# Changing a minibinder against a Ski2/MTR4 helicase domain

The target is an ATP-dependent RNA helicase Ski2/MTR4 C-terminal domain-containing protein from Pentapetalae, possibly just one domain of it.

Target sequence: MSQNPCHGCIKLEEHLKLAKEMKKHKEEVHALQFQISDDALQQMPDFQGRIDVLKEIGCIDEDLVVQMKGRVACEMNSGEELICTECLFENQLDDLEPEEAVALMSAFVFQQKNTSDPSLTPTLAKARQRLYNTAIRLGKLQAHFHLPVNPEEYAQENLKFGLVEVVYEWAKGTPFADICELTDVPEGLIVRTIVRLDETCCEFKNSAAIMGNSALCKKMEIASNAIKRDIVFAASLYITGV

Starting design: MRERRRERLEEIVRLLIHYRFNRGIVIRSKEFFKALLKLLFPEFKDDDDVIDEAFEQIDDLIEELRRRR

The two are predicted to dock like this:
């Protein structure tokens, strides 16, 4: 009777060790192949175009490091972040009074189509055109990098100027009942727009702090106070009523 | 729908990590990487919980790979 089966046990142990090492090696090769494979990137054709746009406008550098401009873009939750960011970095609000600035900013958050054309002062009409041209340029840039963007549609979908006159008069102190007569936009939508616009003022104020722009920071605070009047504030409780 | 949205976000996170590693780009911080993700894919900018969950799945893999070097 043999009491020494160790040859079989030794070879089994060696085989189990080799199998474990092979499995570990396969997992390491698979992980490295995933890390260096470009096939996954080709299955997302917009990925490179999105990178190229952010590099071109200065939100990220060649190493994909988020720059100060990119941090500003990250603060923009109410409107289209690229248009909002370009508006600030092009100083488009600098020559506007706080009431004019917040009136223009309503274009970022108002979403209803097919409203009556607003009656704009020469200053606001010029500011509207300047902002619209920025949106067109951004749309063209995206199309240049092969993103599925039509510049005219991009600008028109992201900028709605229908409440600029209403918000301007509201910010100047005009009673709410009187501003409702300036537009065919329903009263509830006006209130919701003003509430979101105050959030946008906060986002722009935070952006101004990131940029180190104290004048813009102060302008946004004044603009927020001008639109944050008691009757609209009470109504905001019904809009957020969770 | 949350499951499908999370799975798509995990795929995007893996692609972004792949892109950075293949180009030798250093990942500086989780918050910096999340900021980049939100800039590249603004459709997910309000999905912090899903982003954090997806990033946690990838963090363990990255840390394991770094320990093997």
């Amino acid at each position: 009777m043999s009491q020494n089966p160790c040859h079989g046990c030794i070879k089994l142990e060696e085989h189990l060790k080799l199998a474990k090492e092979m499995k570990k090696h396969k997992e390491e090769v698979h992980a490295l192949q995933f890390q260096i494979s470009d096939d996954a990137l080709q299955q997302m054709p917009d990925f490179q175009g999105r990178i190229d746009v952010l590099k071109e406008i200065g939100c990220i550098d060649e190493d994909l490091v988020v720059q100060m401009k990119g941090r500003v873009a990250c603060e923009m939750n109410s409107g289209e972040e690229l248009i909002c960011t370009e508006c600030l970095f092009e100083n488009q609000l600098d020559d506007l009074e706080p009431e004019e600035a917040v009136a223009l900013m309503s274009a970022f958050v108002f979403q209803q189509k097919n409203t009556s054309d607003p009656s704009l002062t020469p200053t606001l009409a010029k500011a509207r055109q300047r902002l619209y041209n920025t949106a067109i340029r951004l749309g063209k840039l995206q199309a240049h990098f092969h993103l599925p963007v039509n510049p005219e549609e991009y600008a028109q979908e992201n900028l709605k100027f229908g409440l600029v006159e209403v918000v301007y008069e509201w910010a100047k102190g005009t009673p709410f009942a009187d501003i409702c007569e300036l537009t065919d936009v329903p009263e509830g939508l006006i209130v919701r727009t003003i509430v979101r616009l105050d959030e946008t003022c906060c986002e722009f104020k935070n952006s101004a702090a990131i940029m180190g722009n104290s004048a813009l920071c102060k302008k946004m605070e004044i603009a927020s106070n001008a639109i944050k009047r008691d009757i609209v504030f009470a109504a905001s409780l019904y809009i957020t009523g969770v | 729908m949350r499951e499908r949205r999370r799975e798509r976000l995990e795929e995007i996170v893996r692609l972004l990590i792949h892109y950075r590693f293949n180009r030798g780009i250093v990942i500086r911080s989780k918050e910096f990487f999340k900021a980049l993700l939100k800039l590249l894919f603004p459709e997910f900018k309000d999905d912090d919980d899903v982003i954090d969950e997806a990033f946690e799945q990838i963090d363990d893999l990255i840390e394991e790979l770094r320990r093997r070097r």

The design is a helical minibinder of 69 residues. Its first helix lies against the target's Ile36, Met44, Phe47 and Leu64, while its second covers Val66, Ile51 and their neighbours. The loop that follows forms salt bridges with the target's Arg50 and Glu81.

All structures and binding outcomes here come from computation, not measurement. Each mutant is made from, and compared with, the working design, meaning the best one so far.

## Leu15Ile and Glu43Gln

The binder's Leu15 rests on the target's Ala40 and Met44, and its Glu43 forms a salt bridge with Arg50. What happens when both change?

Result: The pair is predicted to be harmful, and the mutant has no reliable placement. Isoleucine's branch near the backbone may fit poorly, or the lost charge may matter. This mutant cannot separate the two.

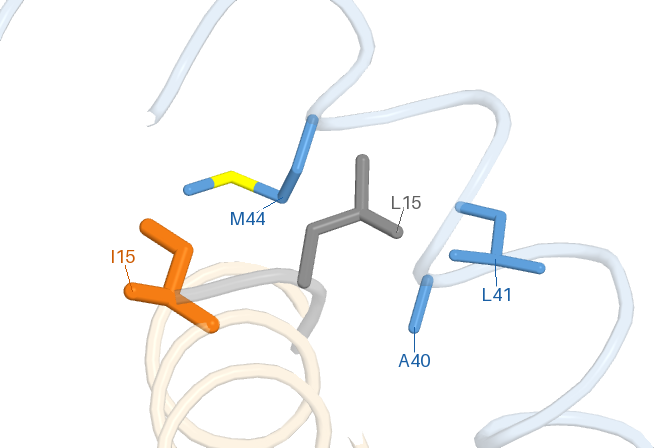
Leu15Ile beside the target's Ala40, Leu41 and Met44, with the old side chain gray, the new one orange and target residues blue. Dashes in these pictures mark polar contacts in a single prediction; the text follows the consensus of the predictions, so the two can differ.

## Pro42Ile

The binder's Pro42, in the loop after the second helix, touches the target's Glu81. How does isoleucine fare there?

Result: The change is predicted to be harmful, leaving the binding position uncertain. Proline restricts the backbone, so it may hold this loop in a shape that suits the target.

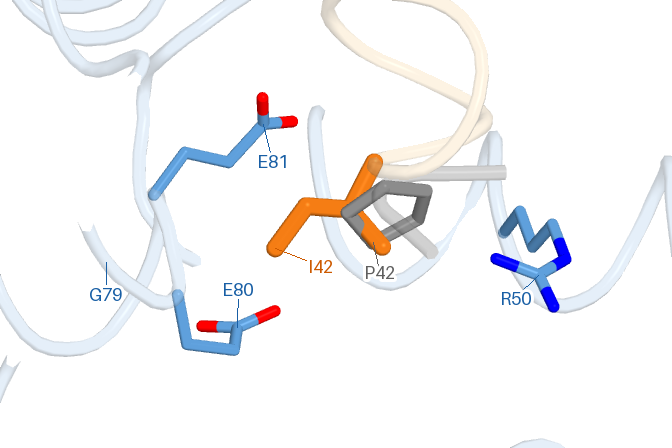
Pro42Ile with the target's Arg50, Gly79, Glu80 and Glu81.

## His18Met and Phe41Tyr

The binder's His18 meets the target's Ile36, Ser37 and Leu41, while its Phe41 lies against Met44, Phe47 and Arg50. What do methionine and tyrosine do in their places?

Result: Together they are predicted to be harmful, and no dependable complex emerges. Losing a ring at 18 or adding a hydroxyl to a largely nonpolar contact at 41 could be responsible.

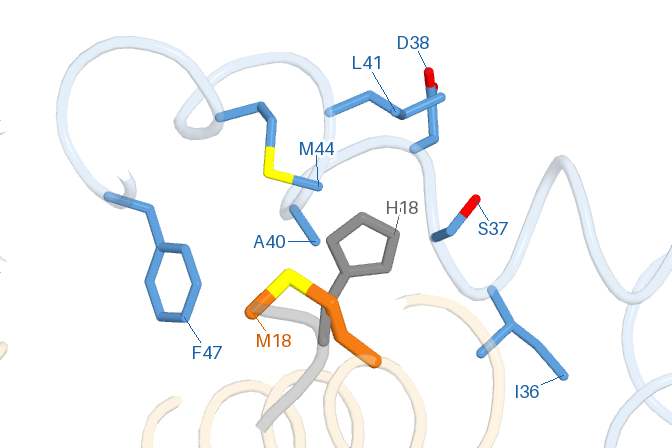
His18Met near the target's Ile36, Ser37, Leu41 and Met44.

## Glu43Ser

The binder's loop residue Glu43 pairs with the target's Arg50. What follows from putting serine there?

Result: Serine is predicted to be harmful, with no convincing fit to the target. Short and neutral, it cannot make the salt bridge, which may help anchor this design.

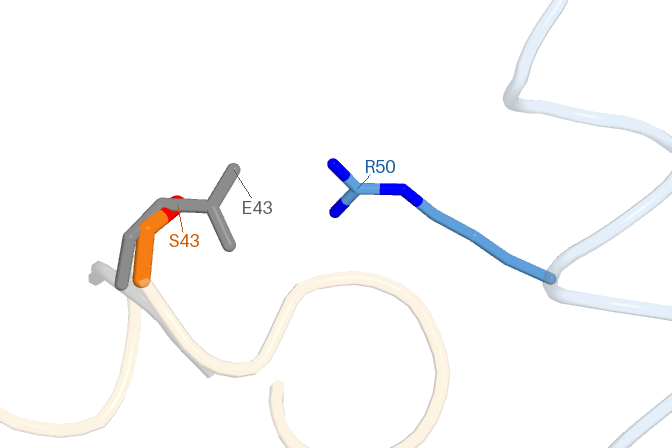
Glu43Ser and the target's Arg50, with the mutant laid onto the earlier design's pose.

## Phe32Val

Phe32, on the binder's second helix, covers the target's Val65 and Val66. How does a smaller nonpolar residue compare?

Result: This change is predicted to be harmful, and the binder's position becomes unclear. Valine may cover too little of that surface while offering no polar interaction in return. It is also a poor helix former.

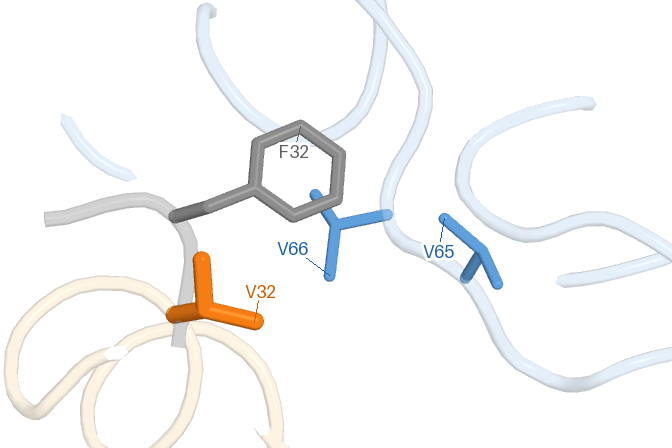
Phe32Val beside the target's Val65 and Val66.

## Glu43Gln

Glutamine is about the size of the binder's Glu43, the partner of the target's Arg50. What does this change do alone?

Result: It is predicted to be harmful, again without a trustworthy placement. Taken with serine, this suggests that the starting design relies on the negative charge. It could also account for the outcome of the earlier pair, so the effect of Leu15Ile stays unknown.

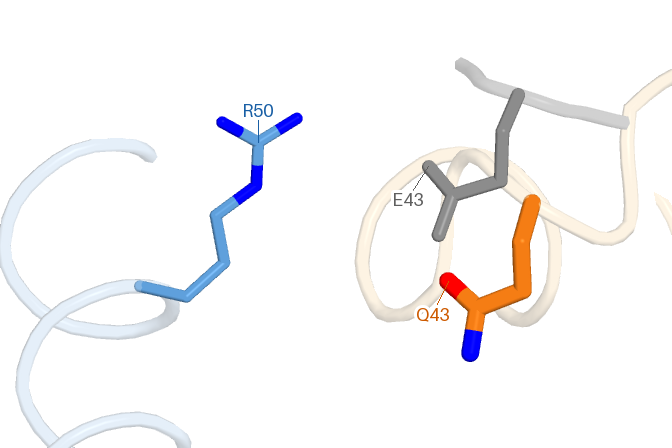
Glu43Gln next to the target's Arg50.

## Leu16Ile and Ala35Phe

The binder's Leu16 contacts the target's Phe47, and its Ala35 only grazes Val66 and Cys74. What comes of reshaping one and enlarging the other?

Result: The combination is predicted to be harmful and yields no credible complex. A rigid ring may crowd position 35, or isoleucine may sit poorly against Phe47, but neither change is tested alone.

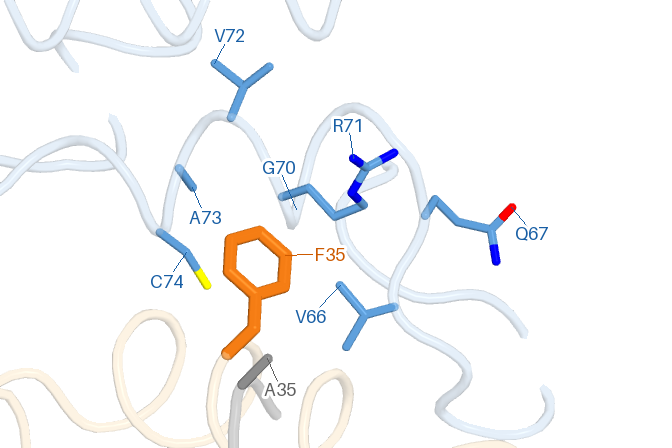
Ala35Phe near the target's Val66, Gly70, Arg71 and Cys74, with the mutant laid onto the earlier design's pose.

## Arg14Trp

Arg14, on the binder's first helix, has no consistent contact with the target. What difference does tryptophan make?

Result: It is predicted to be harmless, performing about as well as arginine. The ring reaches the target's Ile36 and the binder shifts, but the extra contact brings no clear gain. The working design keeps Arg14.

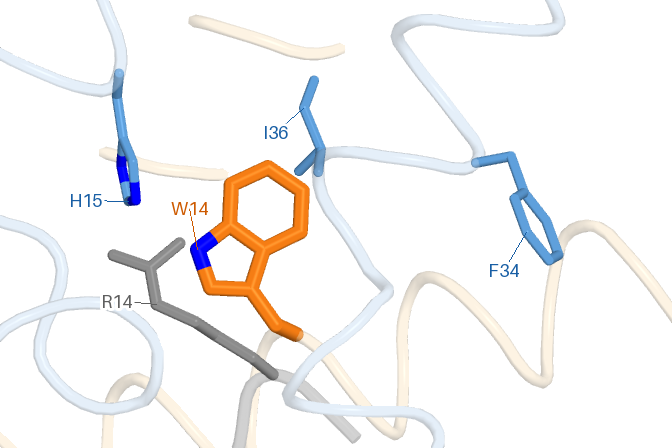
Arg14Trp with the target's His15, Phe34 and Ile36.

## His18Tyr

The binder's His18 sits against the target's Ile36, Ser37 and Leu41. How does a larger aromatic ring do?

Result: Tyrosine is predicted to be helpful and joins the working design. Of those contacts it keeps only Ile36, so the contacts alone do not explain the gain. Its broader ring may cover that nonpolar side chain better.

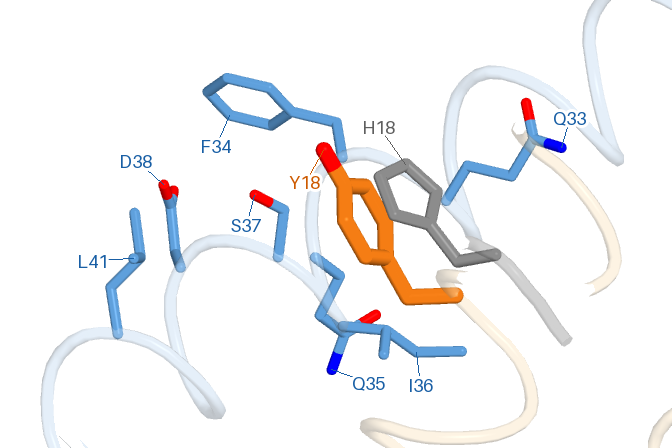
His18Tyr among the target's Gln33, Ile36, Ser37 and Leu41.

## Lys45Leu

The binder's loop residue Lys45 forms a salt bridge with the target's Glu81 and hydrogen bonds to the backbone of Ala73 and Met76. What if it becomes leucine?

Result: The change is predicted to be very harmful, and the mutant finds no reliable position. Leucine has neither the charge nor the side-chain hydrogen-bond donor, which probably leaves this polar site without a partner.

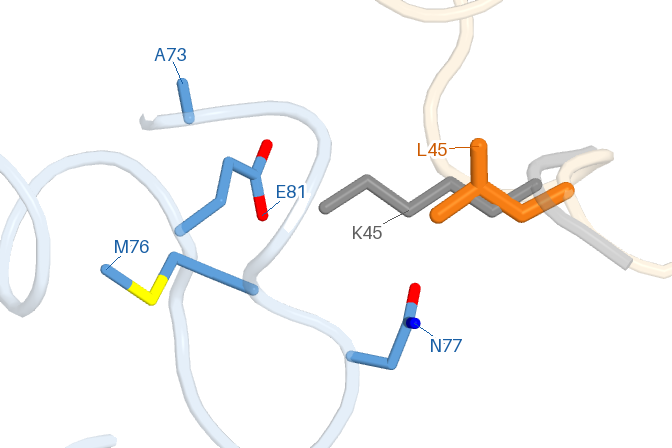
Lys45Leu near the target's Ala73, Met76, Asn77 and Glu81, with the mutant laid onto the earlier design's pose.

## Glu11Ile and Phe32Asn

The binder's Glu11 touches the target's Gln43, and its Phe32 now lies on Leu64 and Val65. What happens when the first turns nonpolar and the second polar?

Result: The pair is predicted to be helpful, and both changes are carried forward. Ile11 still touches Gln43, while Asn32 contacts Val65 and hydrogen bonds to the backbone of Leu64 and Val66. An amide can satisfy exposed loop backbone as phenylalanine and valine cannot, though Ile11 may also contribute.

Elsewhere, the binder's Arg23 gains a hydrogen bond to the target's Gln48. Glu43 loses its salt bridge with Arg50, so that link seems dispensable in this design.

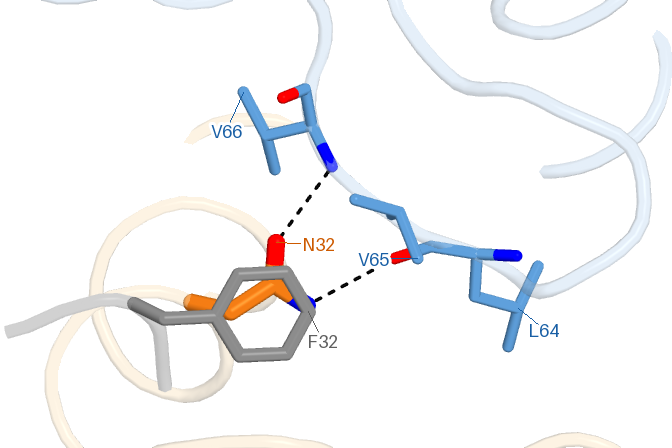
Phe32Asn beside the target's Leu64, Val65 and Val66.

## Arg8Gln and Ala35Arg

The binder's Arg8 lies close to the target's Arg50, which is also positive, and its Ala35 touches Val66. What is the effect of removing one arginine and adding another?

Result: These changes are predicted to be helpful, and the working design takes both. Gln8 makes no lasting contact, while Arg35 stretches across the target's Val66, Arg71 and Cys74. Relief of repulsion at 8 or wider packing at 35 may outweigh the new like-charge pairing with Arg71.

The binder's Ile11, Arg20 and Lys45 gain contacts with Ala40, Leu64 and the Asn77 backbone, respectively. Its Arg23 lets go of Gln48, Ile25 of Leu64, and Lys45 of Met76.

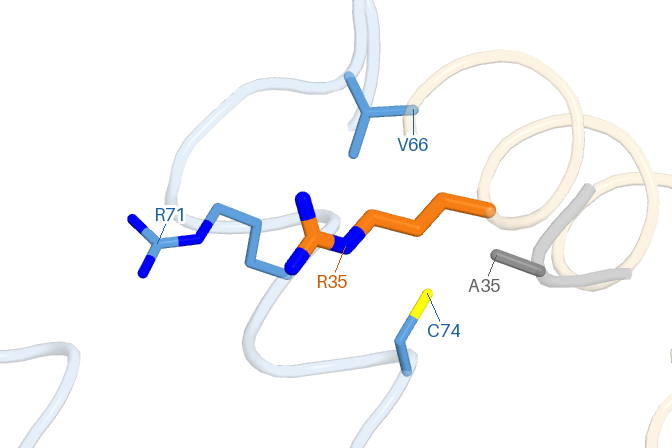
Ala35Arg with the target's Val66, Arg71 and Cys74.

## Phe41Trp

The binder's Phe41 rests against the target's Phe47 and Arg50. How does tryptophan compare?

Result: Here it is predicted to be harmful, so phenylalanine stays. Tryptophan touches the same residues, but the binder's Arg20 loses Leu64, and its Lys45 trades the backbone of Asn77 for that of Met76. The extra bulk may disturb the fit elsewhere without finding a new partner.

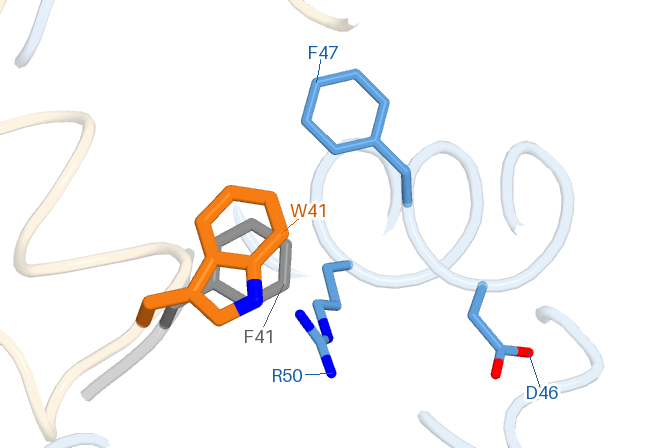
Phe41Trp near the target's Asp46, Phe47 and Arg50.

## Tyr19Glu

Tyr19, on the binder's first helix, lies among the target's Phe47, Gln48, Ile51 and Leu64 and hydrogen bonds to Gln48. What does glutamate do there?

Result: Glutamate is predicted to be harmful and is not kept. It still touches Phe47 and Leu64 but loses Ile51 and Gln48, and the binder shifts, rearranging contacts along this helix. A charged group is probably a poor substitute for a ring in this mostly nonpolar patch.

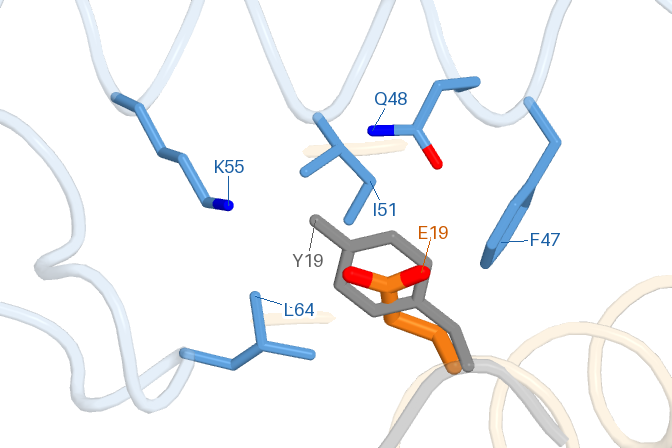
Tyr19Glu among the target's Phe47, Gln48, Ile51 and Leu64, with the old binder laid onto the new pose.

## Arg20Met

The binder's Arg20 leans on the target's Leu64. What happens with a long but uncharged side chain?

Result: Methionine is predicted to be helpful and enters the working design. It keeps the Leu64 contact, while the binder's Ile25 returns to Leu64 and its Arg28 reaches Val65. A nonpolar neighbour likely suits the leucine better and may let the binder's loop settle closer.

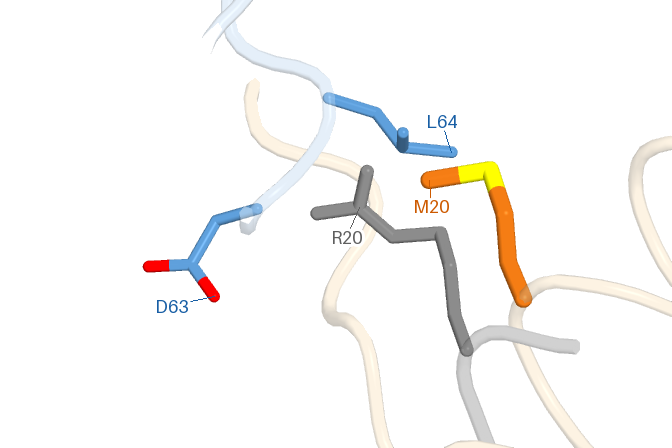
Arg20Met beside the target's Asp63 and Leu64.

## Phe41Trp with Met20 present

The binder's Phe41 still contacts the target's Phe47 and Arg50. How does tryptophan fare in this working design?

Result: This time it is predicted to be harmless, with no clear gain, so Phe41 remains. Tryptophan keeps both contacts, and the binder's Leu15 picks up Ala40. Met20 may make the larger ring easier to accommodate, since it is the only difference from the earlier Trp41 mutant.

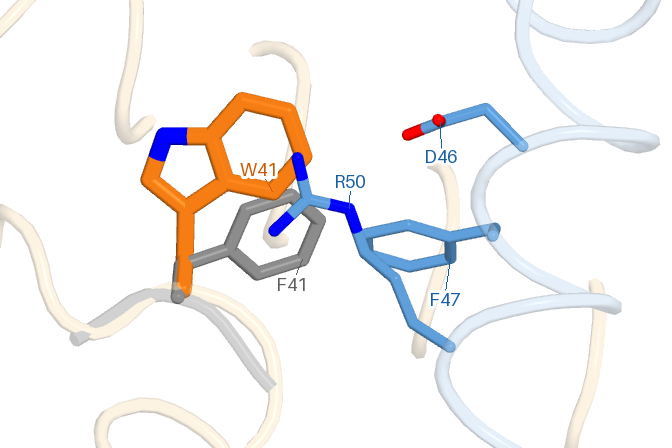
Phe41Trp with the target's Asp46, Phe47 and Arg50, and the old binder laid onto the new pose.

## The final design

The best design overall carries Arg8Gln, Glu11Ile, His18Tyr, Arg20Met, Phe32Asn and Ala35Arg. It is predicted to bind far better than the start, and its interface is modelled with confidence.

Final sequence: MRERRREQLEIIVRLLIYYMFNRGIVIRSKENFKRLLKLLFPEFKDDDDVIDEAFEQIDDLIEELRRRR

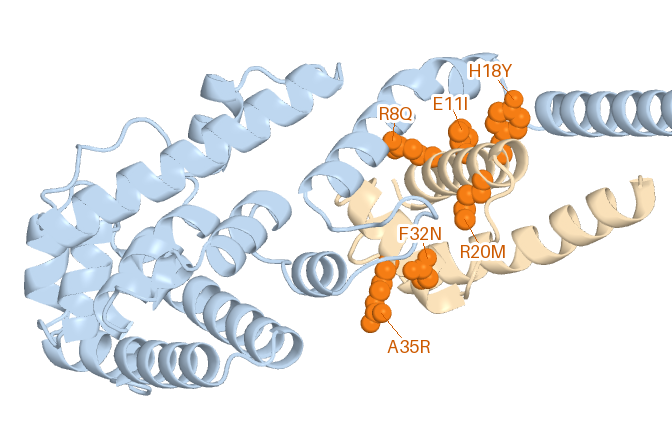
The whole final complex, with the target pale blue, the binder pale orange and side chains that differ from the start as orange spheres.

## What this target wants from a binder

The predictions favor nonpolar cover for the target's Met44, Phe47, Ile51, Leu64 and Val66, supplied by the binder's leucines at 15, 16, 36, 39 and 40, along with Tyr19 and Phe41. They also favor tyrosine at 18, which in the final model covers Ile36 and hydrogen bonds to Gln33, and methionine at 20 against Leu64.

Where the target exposes loop backbone, the predictions favor hydrogen-bonding side chains, with the binder's Lys45 the clearest case. Asn32 fits this pattern, but it is supported only together with Ile11, as Gln8 is with Arg35.

They argue against leucine at binder position 45, glutamate at 19, valine at 32 and isoleucine in place of Pro42, and tryptophan at 41 offers no advantage. Keeping Glu43 is the cautious choice, because neutral replacements are predicted to weaken the starting design, even though its salt bridge with the target's Arg50 is absent from the final model.